# Mutating a nanobody against a carboxymuconolactone decarboxylase-like protein

The target, a bacterial carboxymuconolactone decarboxylase-like domain-containing protein: MANEEEDKRVRDYLDAMRKERGYLPASLAYAATKDIDFLEAYDKLYSASLSDGKAFPAKYRELVAAGILAFRGFDPAVYEHLKRALKLGATKQEALEAMEATIVAGGWPTLGAGLRALMRIEEEEKKEK

The starting binder, a 116-residue nanobody: QVQLVESGGGLVQPRGSLRLSCAASGFTSSIHQMSWYRQAPGKEREMVSTIRKNDGTTNYSDSVKGRFTISRDNAKNTVYLHMNSLKPEDTAVYYCNAALGMFEPWGQGTQVTVSS

In silico complex, binder last:
């Protein structure tokens, strides 16, 4: 009973991730099968930090996240968070300037990661996909 | 998974009123916040109003403060947007959105048209 209910939670979680993102990261699938409670707790923190705040809107919170990820050099995540910011109403100029703001503390490689993600988004829009 | 279904859009005259509904189903207990966004043709999508699930705290964009009210019915997992004093500038597709951790489900949208 409890194991069957937990298995359903895991399946539903992974199905939702696949449906929203179009893919399922192997590390998330592994974590879900081993500790779904941990992932659900992480999701609450994720929402509290990146959804619309009392003063700071989600579109700009996503840009802050993108800047941190750009410093880490993880291009796929930079791309995803910049796309979320744009879908939430950030402008391309705002996204560009947010990435530019990282250069003094983070160096050119940080800005470079942000620029590569913006270039990818622009190319995808030209293909109208 | 969470599914969001909007309803209540339509054509209305200036200074009129509408009530939009967004019904959520699925893993609704994990939702942190539900929101209304809108997008007019050729414009960026913009936040209209938010409501937090745990304490009901609301927030509004400046363009709608005093005219729109968001509310919730937790028993029905439904959020409402009461729109009063509608203006032609409010014409847009209105989308429901949920903050659900690494997920950000959106509804299909419902058209609101305020004739000039």

The site combines helical surfaces with loops. The nanobody's CDR3 lies against target helix residues including Met17, Glu20, Tyr46, Ser47 and Arg84. CDR1 and CDR2 reach the target loop around Asp52, while the framework rests on target Lys87 and Leu88.

Every structure and outcome here is computed, not measured. Residues are numbered sequentially along each chain, without an antibody numbering scheme. All mutations are in the binder, and each trial builds on the current lead, initially the starting nanobody.

Trial 1. F103L with P105A leaves predicted binding about unchanged. In CDR3, Phe103 packs against target Tyr13, Ala16, Met17 and Glu20, and the smaller leucine keeps all but Tyr13. Pro105 only grazes target Glu20, while alanine makes no lasting contact. The binder's Glu104 also loses its backbone hydrogen bond to Glu20. These losses appear affordable, but neither mutation is kept.

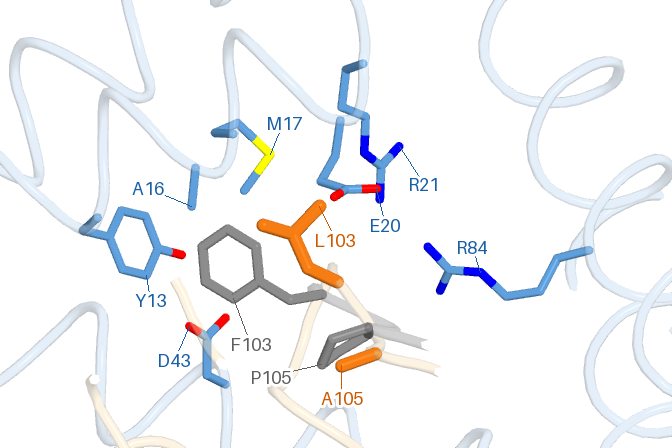
F103L and P105A near target Tyr13, Ala16, Met17 and Glu20, with old side chains in gray, new ones in orange and target residues in blue. Here and below, any dashes link polar atoms that lie close in one sampled model; some don't hold up in repeat predictions, and the text doesn't count them.

Trial 2. S35A with G101L seems, in the model, to hurt binding badly. Ser35 in CDR1 just brushes target Asp52, while Gly101 in CDR3 makes a backbone hydrogen bond to target Ser47. The variant has no reliable docked position, so its contacts are unknown. Leucine may crowd a spot that suits glycine, though this pair cannot separate the two effects. Both are dropped.

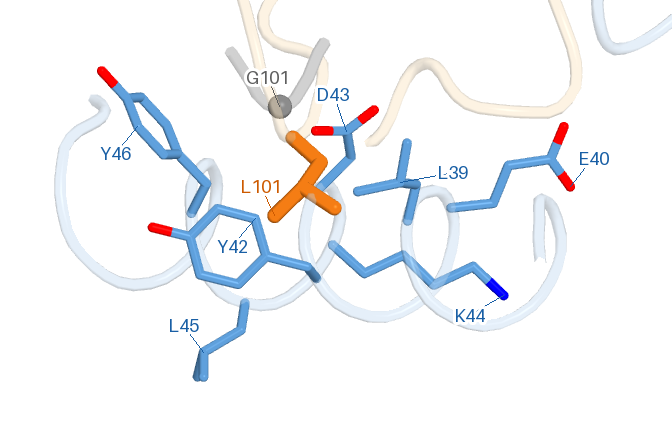
G101L laid onto the earlier design's pose, near target Tyr42, Asp43 and Tyr46.

Trial 3. The variant with N59G and G101K is predicted to bind far less tightly than the current lead. Asn59 in CDR2 hydrogen-bonds to the backbone of target Gly53, using a side chain that glycine lacks. Lysine at 101 might seem a match for nearby target Asp43, but the model finds no convincing complex. Either mutation could be responsible, and neither stays.

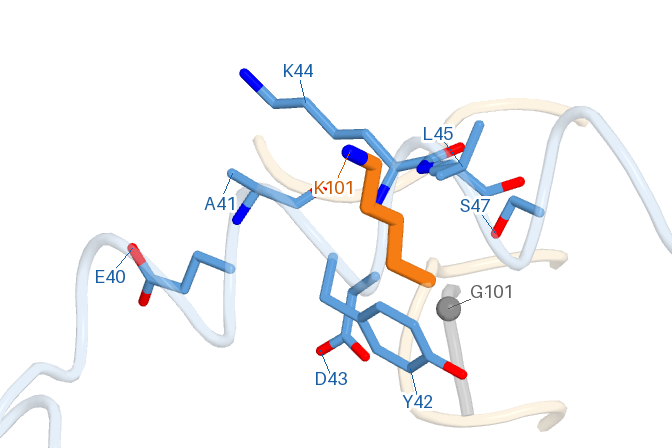
G101K laid onto the earlier design's pose, near target Glu40, Asp43 and Ser47.

Trial 4. The binder with G101T is expected to bind much less avidly than the current lead. This single mutation is enough to leave the docking uncertain. Even a modest side chain may be too much where the binder's backbone approaches target Ser47, or the loop may need glycine's unusual range of backbone angles. Gly101 stays.

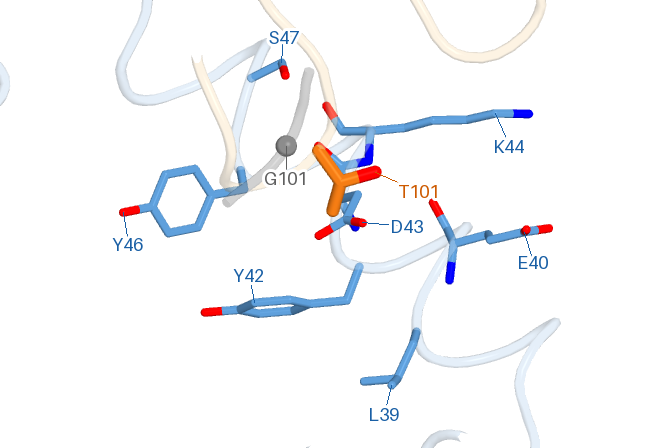
G101T laid onto the earlier design's pose, near target Asp43, Tyr46 and Ser47.

Trial 5. H32N with E104D yields a binder with a far weaker predicted grip. His32 in CDR1 packs on target Ser47 and Ala48. Glu104 in CDR3 forms a salt bridge with target Arg84, touches Leu88 and hydrogen-bonds to Glu20 through its backbone. Both replacements are smaller and may fall short of these partners, but there is no trustworthy pose to check. The pair is discarded.

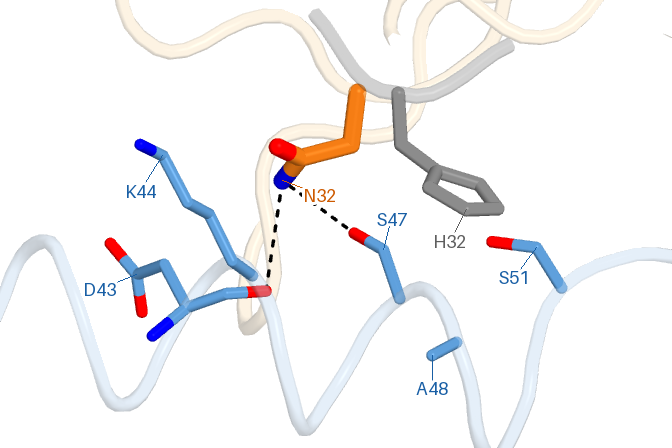
H32N beside target Ser47, Ala48 and Ser51.

Trial 6. F103H sharply weakens predicted binding. The model can no longer place the binder with confidence. Histidine keeps a ring but is much more polar than phenylalanine. Since leucine was tolerated in trial 1, the patch around target Ala16 and Met17 probably needs a greasy side chain more than an aromatic one. The current lead stands.

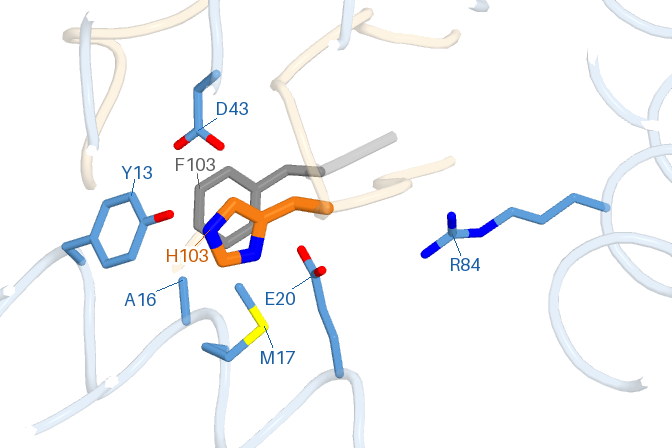
F103H near target Tyr13, Ala16, Met17 and Glu20.

Trial 7. H32Y with A99R seems to help binding in the model. Tyr32 keeps histidine's contacts with target Ser47 and Ala48 and extends to Ser51. In CDR3, Ala99 only skims target Ser47 and Ser51, whereas Arg99 packs on Ser47 and forms a salt bridge with Glu62. The added reach plausibly outweighs two costs: Arg99 sits near the target's positive Arg84, and the binder's Met102 loses a backbone hydrogen bond to target Asp43. The credit belongs to the pair, and this variant becomes the current lead.

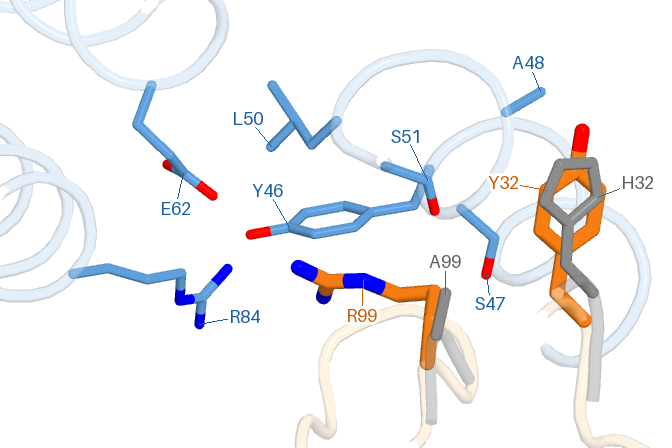
H32Y and A99R among target Ser47, Ala48, Ser51, Glu62 and Arg84.

Trial 8. The variant with Y32A and N59S is predicted to bind less tightly than the current lead. Alanine reduces tyrosine's packing on target Ser47, Ala48 and Ser51 to a glancing touch on Ser47. Serine, shorter than asparagine, loses the hydrogen bond to target Gly53. Either loss could explain the decline, and both mutations are set aside.

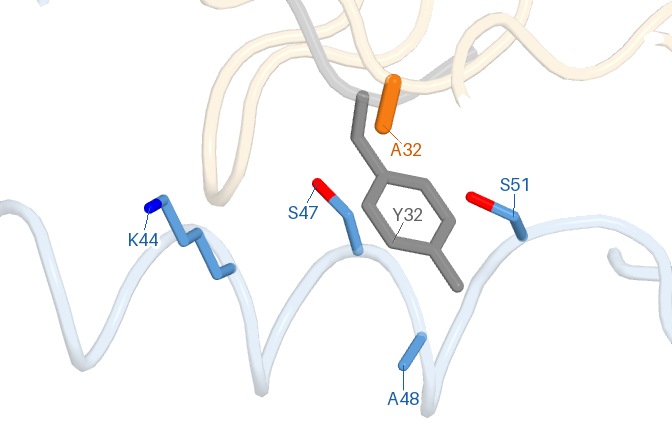
Y32A near target Ser47, Ala48 and Ser51.

Trial 9. The binder with R52K and G101I is expected to bind far less avidly than the current lead. The binder's Arg52, in CDR2, has only marginal contact with the target's Asp52, and lysine preserves its charge. No dependable pose emerges. Isoleucine is the likelier culprit, since it branches close to the backbone as threonine does, but it is not tested alone. Neither is kept.

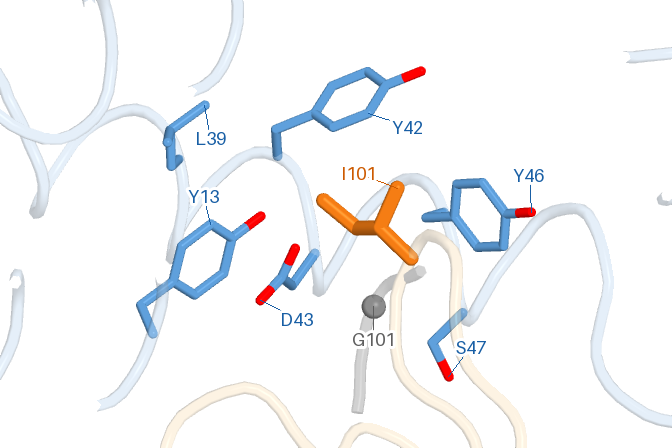
G101I near target Asp43, Tyr46 and Ser47.

Trial 10. T57Y with F103L yields a binder with a firmer predicted grip. Thr57 in CDR2 has no stable contact, while tyrosine reaches target Lys54, whose long carbon chain offers a ring something to lie against. Leu103 again keeps target Ala16, Met17 and Glu20 and gives up Tyr13. Elsewhere, the binder's Glu104 now sits near target Glu62, another negative charge. Trial 1 hints that tyrosine supplies the gain, without isolating it. Both mutations join the current lead.

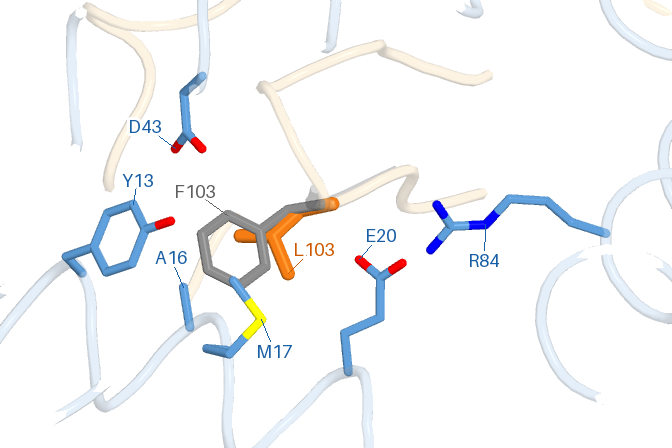
F103L near target Tyr13, Ala16, Met17 and Glu20.

Trial 11. G101R weakens predicted binding. This variant does dock, but arginine trades the backbone hydrogen bond to target Ser47 for faint contacts with Asp12, Tyr13, Ala16, Met17, Asp43 and Ser47. The binder's Met102 and Glu104 lose their backbone hydrogen bonds to target Arg84 and Glu20, respectively. Although Arg99 gains packing and a hydrogen bond with target Leu50, accommodating a side chain at 101 appears to unseat the loop. Glycine is retained.

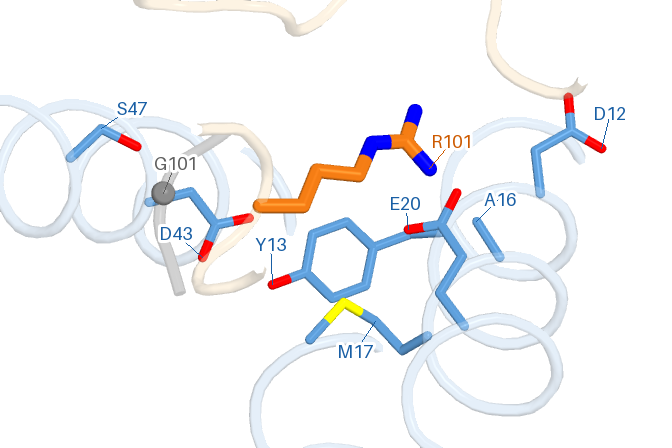
G101R near target Asp12, Tyr13, Met17, Asp43 and Ser47.

Trial 12. E104L seems to help binding in the model. In the current lead, Glu104 no longer shows its original salt bridge with target Arg84. It has a backbone hydrogen bond to Glu20 and an unfavorable neighbor in Glu62. Leucine gives up that bond, removes the like-charge pairing and packs on target Arg84 and Leu88. The binder's Arg99 also gains a hydrogen bond to the backbone of target Leu50. Less repulsion and better nonpolar packing probably account for the gain, and Leu104 enters the current lead.

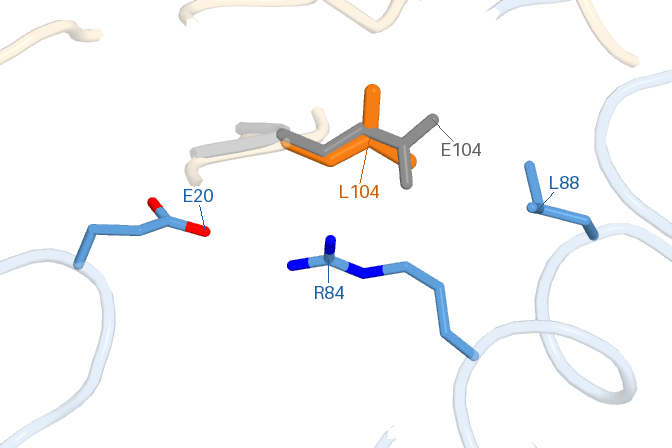
E104L near target Glu20, Arg84 and Leu88.

Trial 13. The variant with Y57D and R99P is predicted to bind less tightly than the current lead. Asp57 loses tyrosine's contact with target Lys54 and forms no salt bridge, despite the opposite charges. Pro99 merely grazes target Ser47 and Ser51, giving up the Glu62 salt bridge and the Leu50 hydrogen bond. A new backbone hydrogen bond from the binder's Met102 to target Arg21 apparently cannot compensate. Both mutations are dropped.

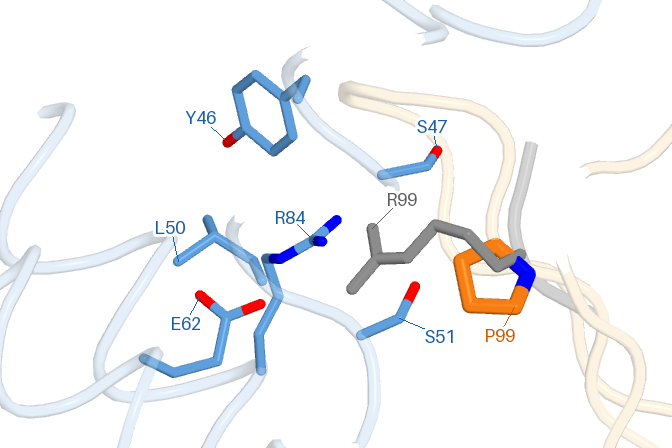
R99P near target Ser47, Leu50, Ser51 and Glu62.

Trial 14. The binder with S30R is expected to bind about as avidly as the current lead. Ser30 in CDR1 makes no persistent contact, whereas arginine packs on target Tyr13 and Glu40 and forms salt bridges with Glu40 and Asp43. The contacts do not explain why this brings no benefit. Ser30 stays.

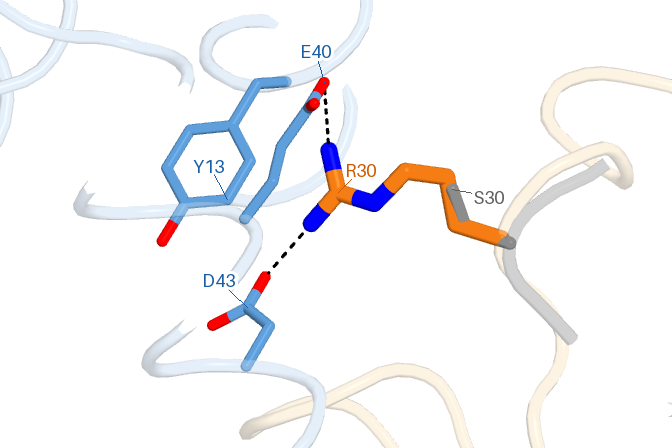
S30R near target Tyr13, Glu40 and Asp43.

Trial 15. L100T with G101Y yields a binder with a weaker predicted grip. In CDR3, Thr100 loses leucine's light touch on target Ser47. Tyr101 keeps the backbone hydrogen bond to Ser47 and adds packing on target Asp43, so a large residue can fit. However, the binder's Arg99 loses its hydrogen bond to target Leu50, and Met102 loses its bond to Arg84. The neighbors may again be paying for bulk at 101, though L100T could contribute. Neither is kept.

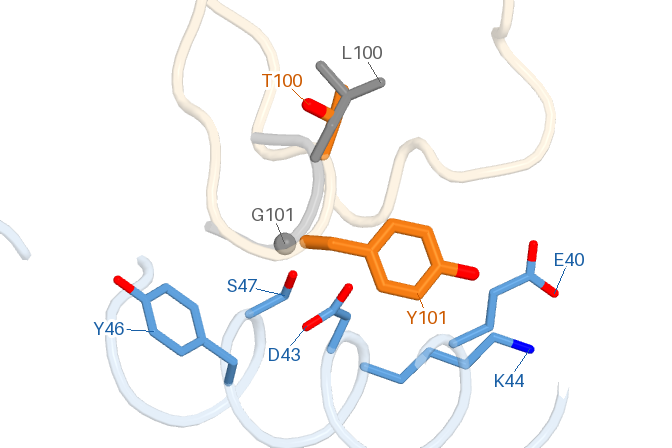
L100T and G101Y near target Asp43, Tyr46 and Ser47.

The best design overall comes from trial 12 and carries H32Y, T57Y, A99R, F103L and E104L. It is predicted to bind far better than the starting nanobody, with a confidently modelled interface.

Its sequence: QVQLVESGGGLVQPRGSLRLSCAASGFTSSIYQMSWYRQAPGKEREMVSTIRKNDGYTNYSDSVKGRFTISRDNAKNTVYLHMNSLKPEDTAVYYCNARLGMLLPWGQGTQVTVSS

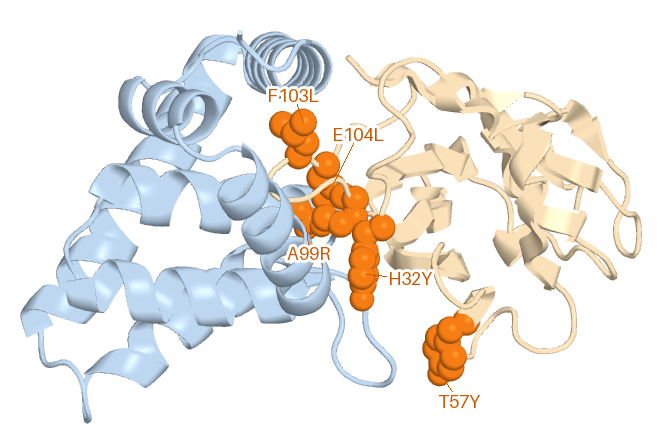
The final complex, with the target in pale blue, the binder in pale orange and side chains that differ from the start as orange spheres.

For this target, the predictions favor a CDR3 with glycine at 101, its backbone bonded to target Ser47, followed by nonpolar side chains. Met102, never mutated here, packs among target Met17, Leu28, Tyr42 and Tyr46. Leucine or phenylalanine at 103 covers target Ala16 and Met17, and leucine at 104 meets target Arg84 and Leu88. On glycine's other side, arginine at 99 reaches target Glu62 and the Leu50 backbone.

Around that core, the favored combinations have tyrosine at 32 against target Ser47, Ala48 and Ser51, tyrosine at 57 against Lys54, and asparagine at 59 bonded to Gly53. The binder's unchanged Gln33, Tyr37 and Thr50 hold target Asp52, while Trp106 rests on Lys87 and Leu88.

The predictions argue against replacing Gly101, putting polar histidine at 103, or leaving an acid at 104 once it sits near target Glu62. Combinations that shorten the side chains at 32, 57, 59 or 99 also fare worse, and extra salt bridges from position 30 bring no computed gain.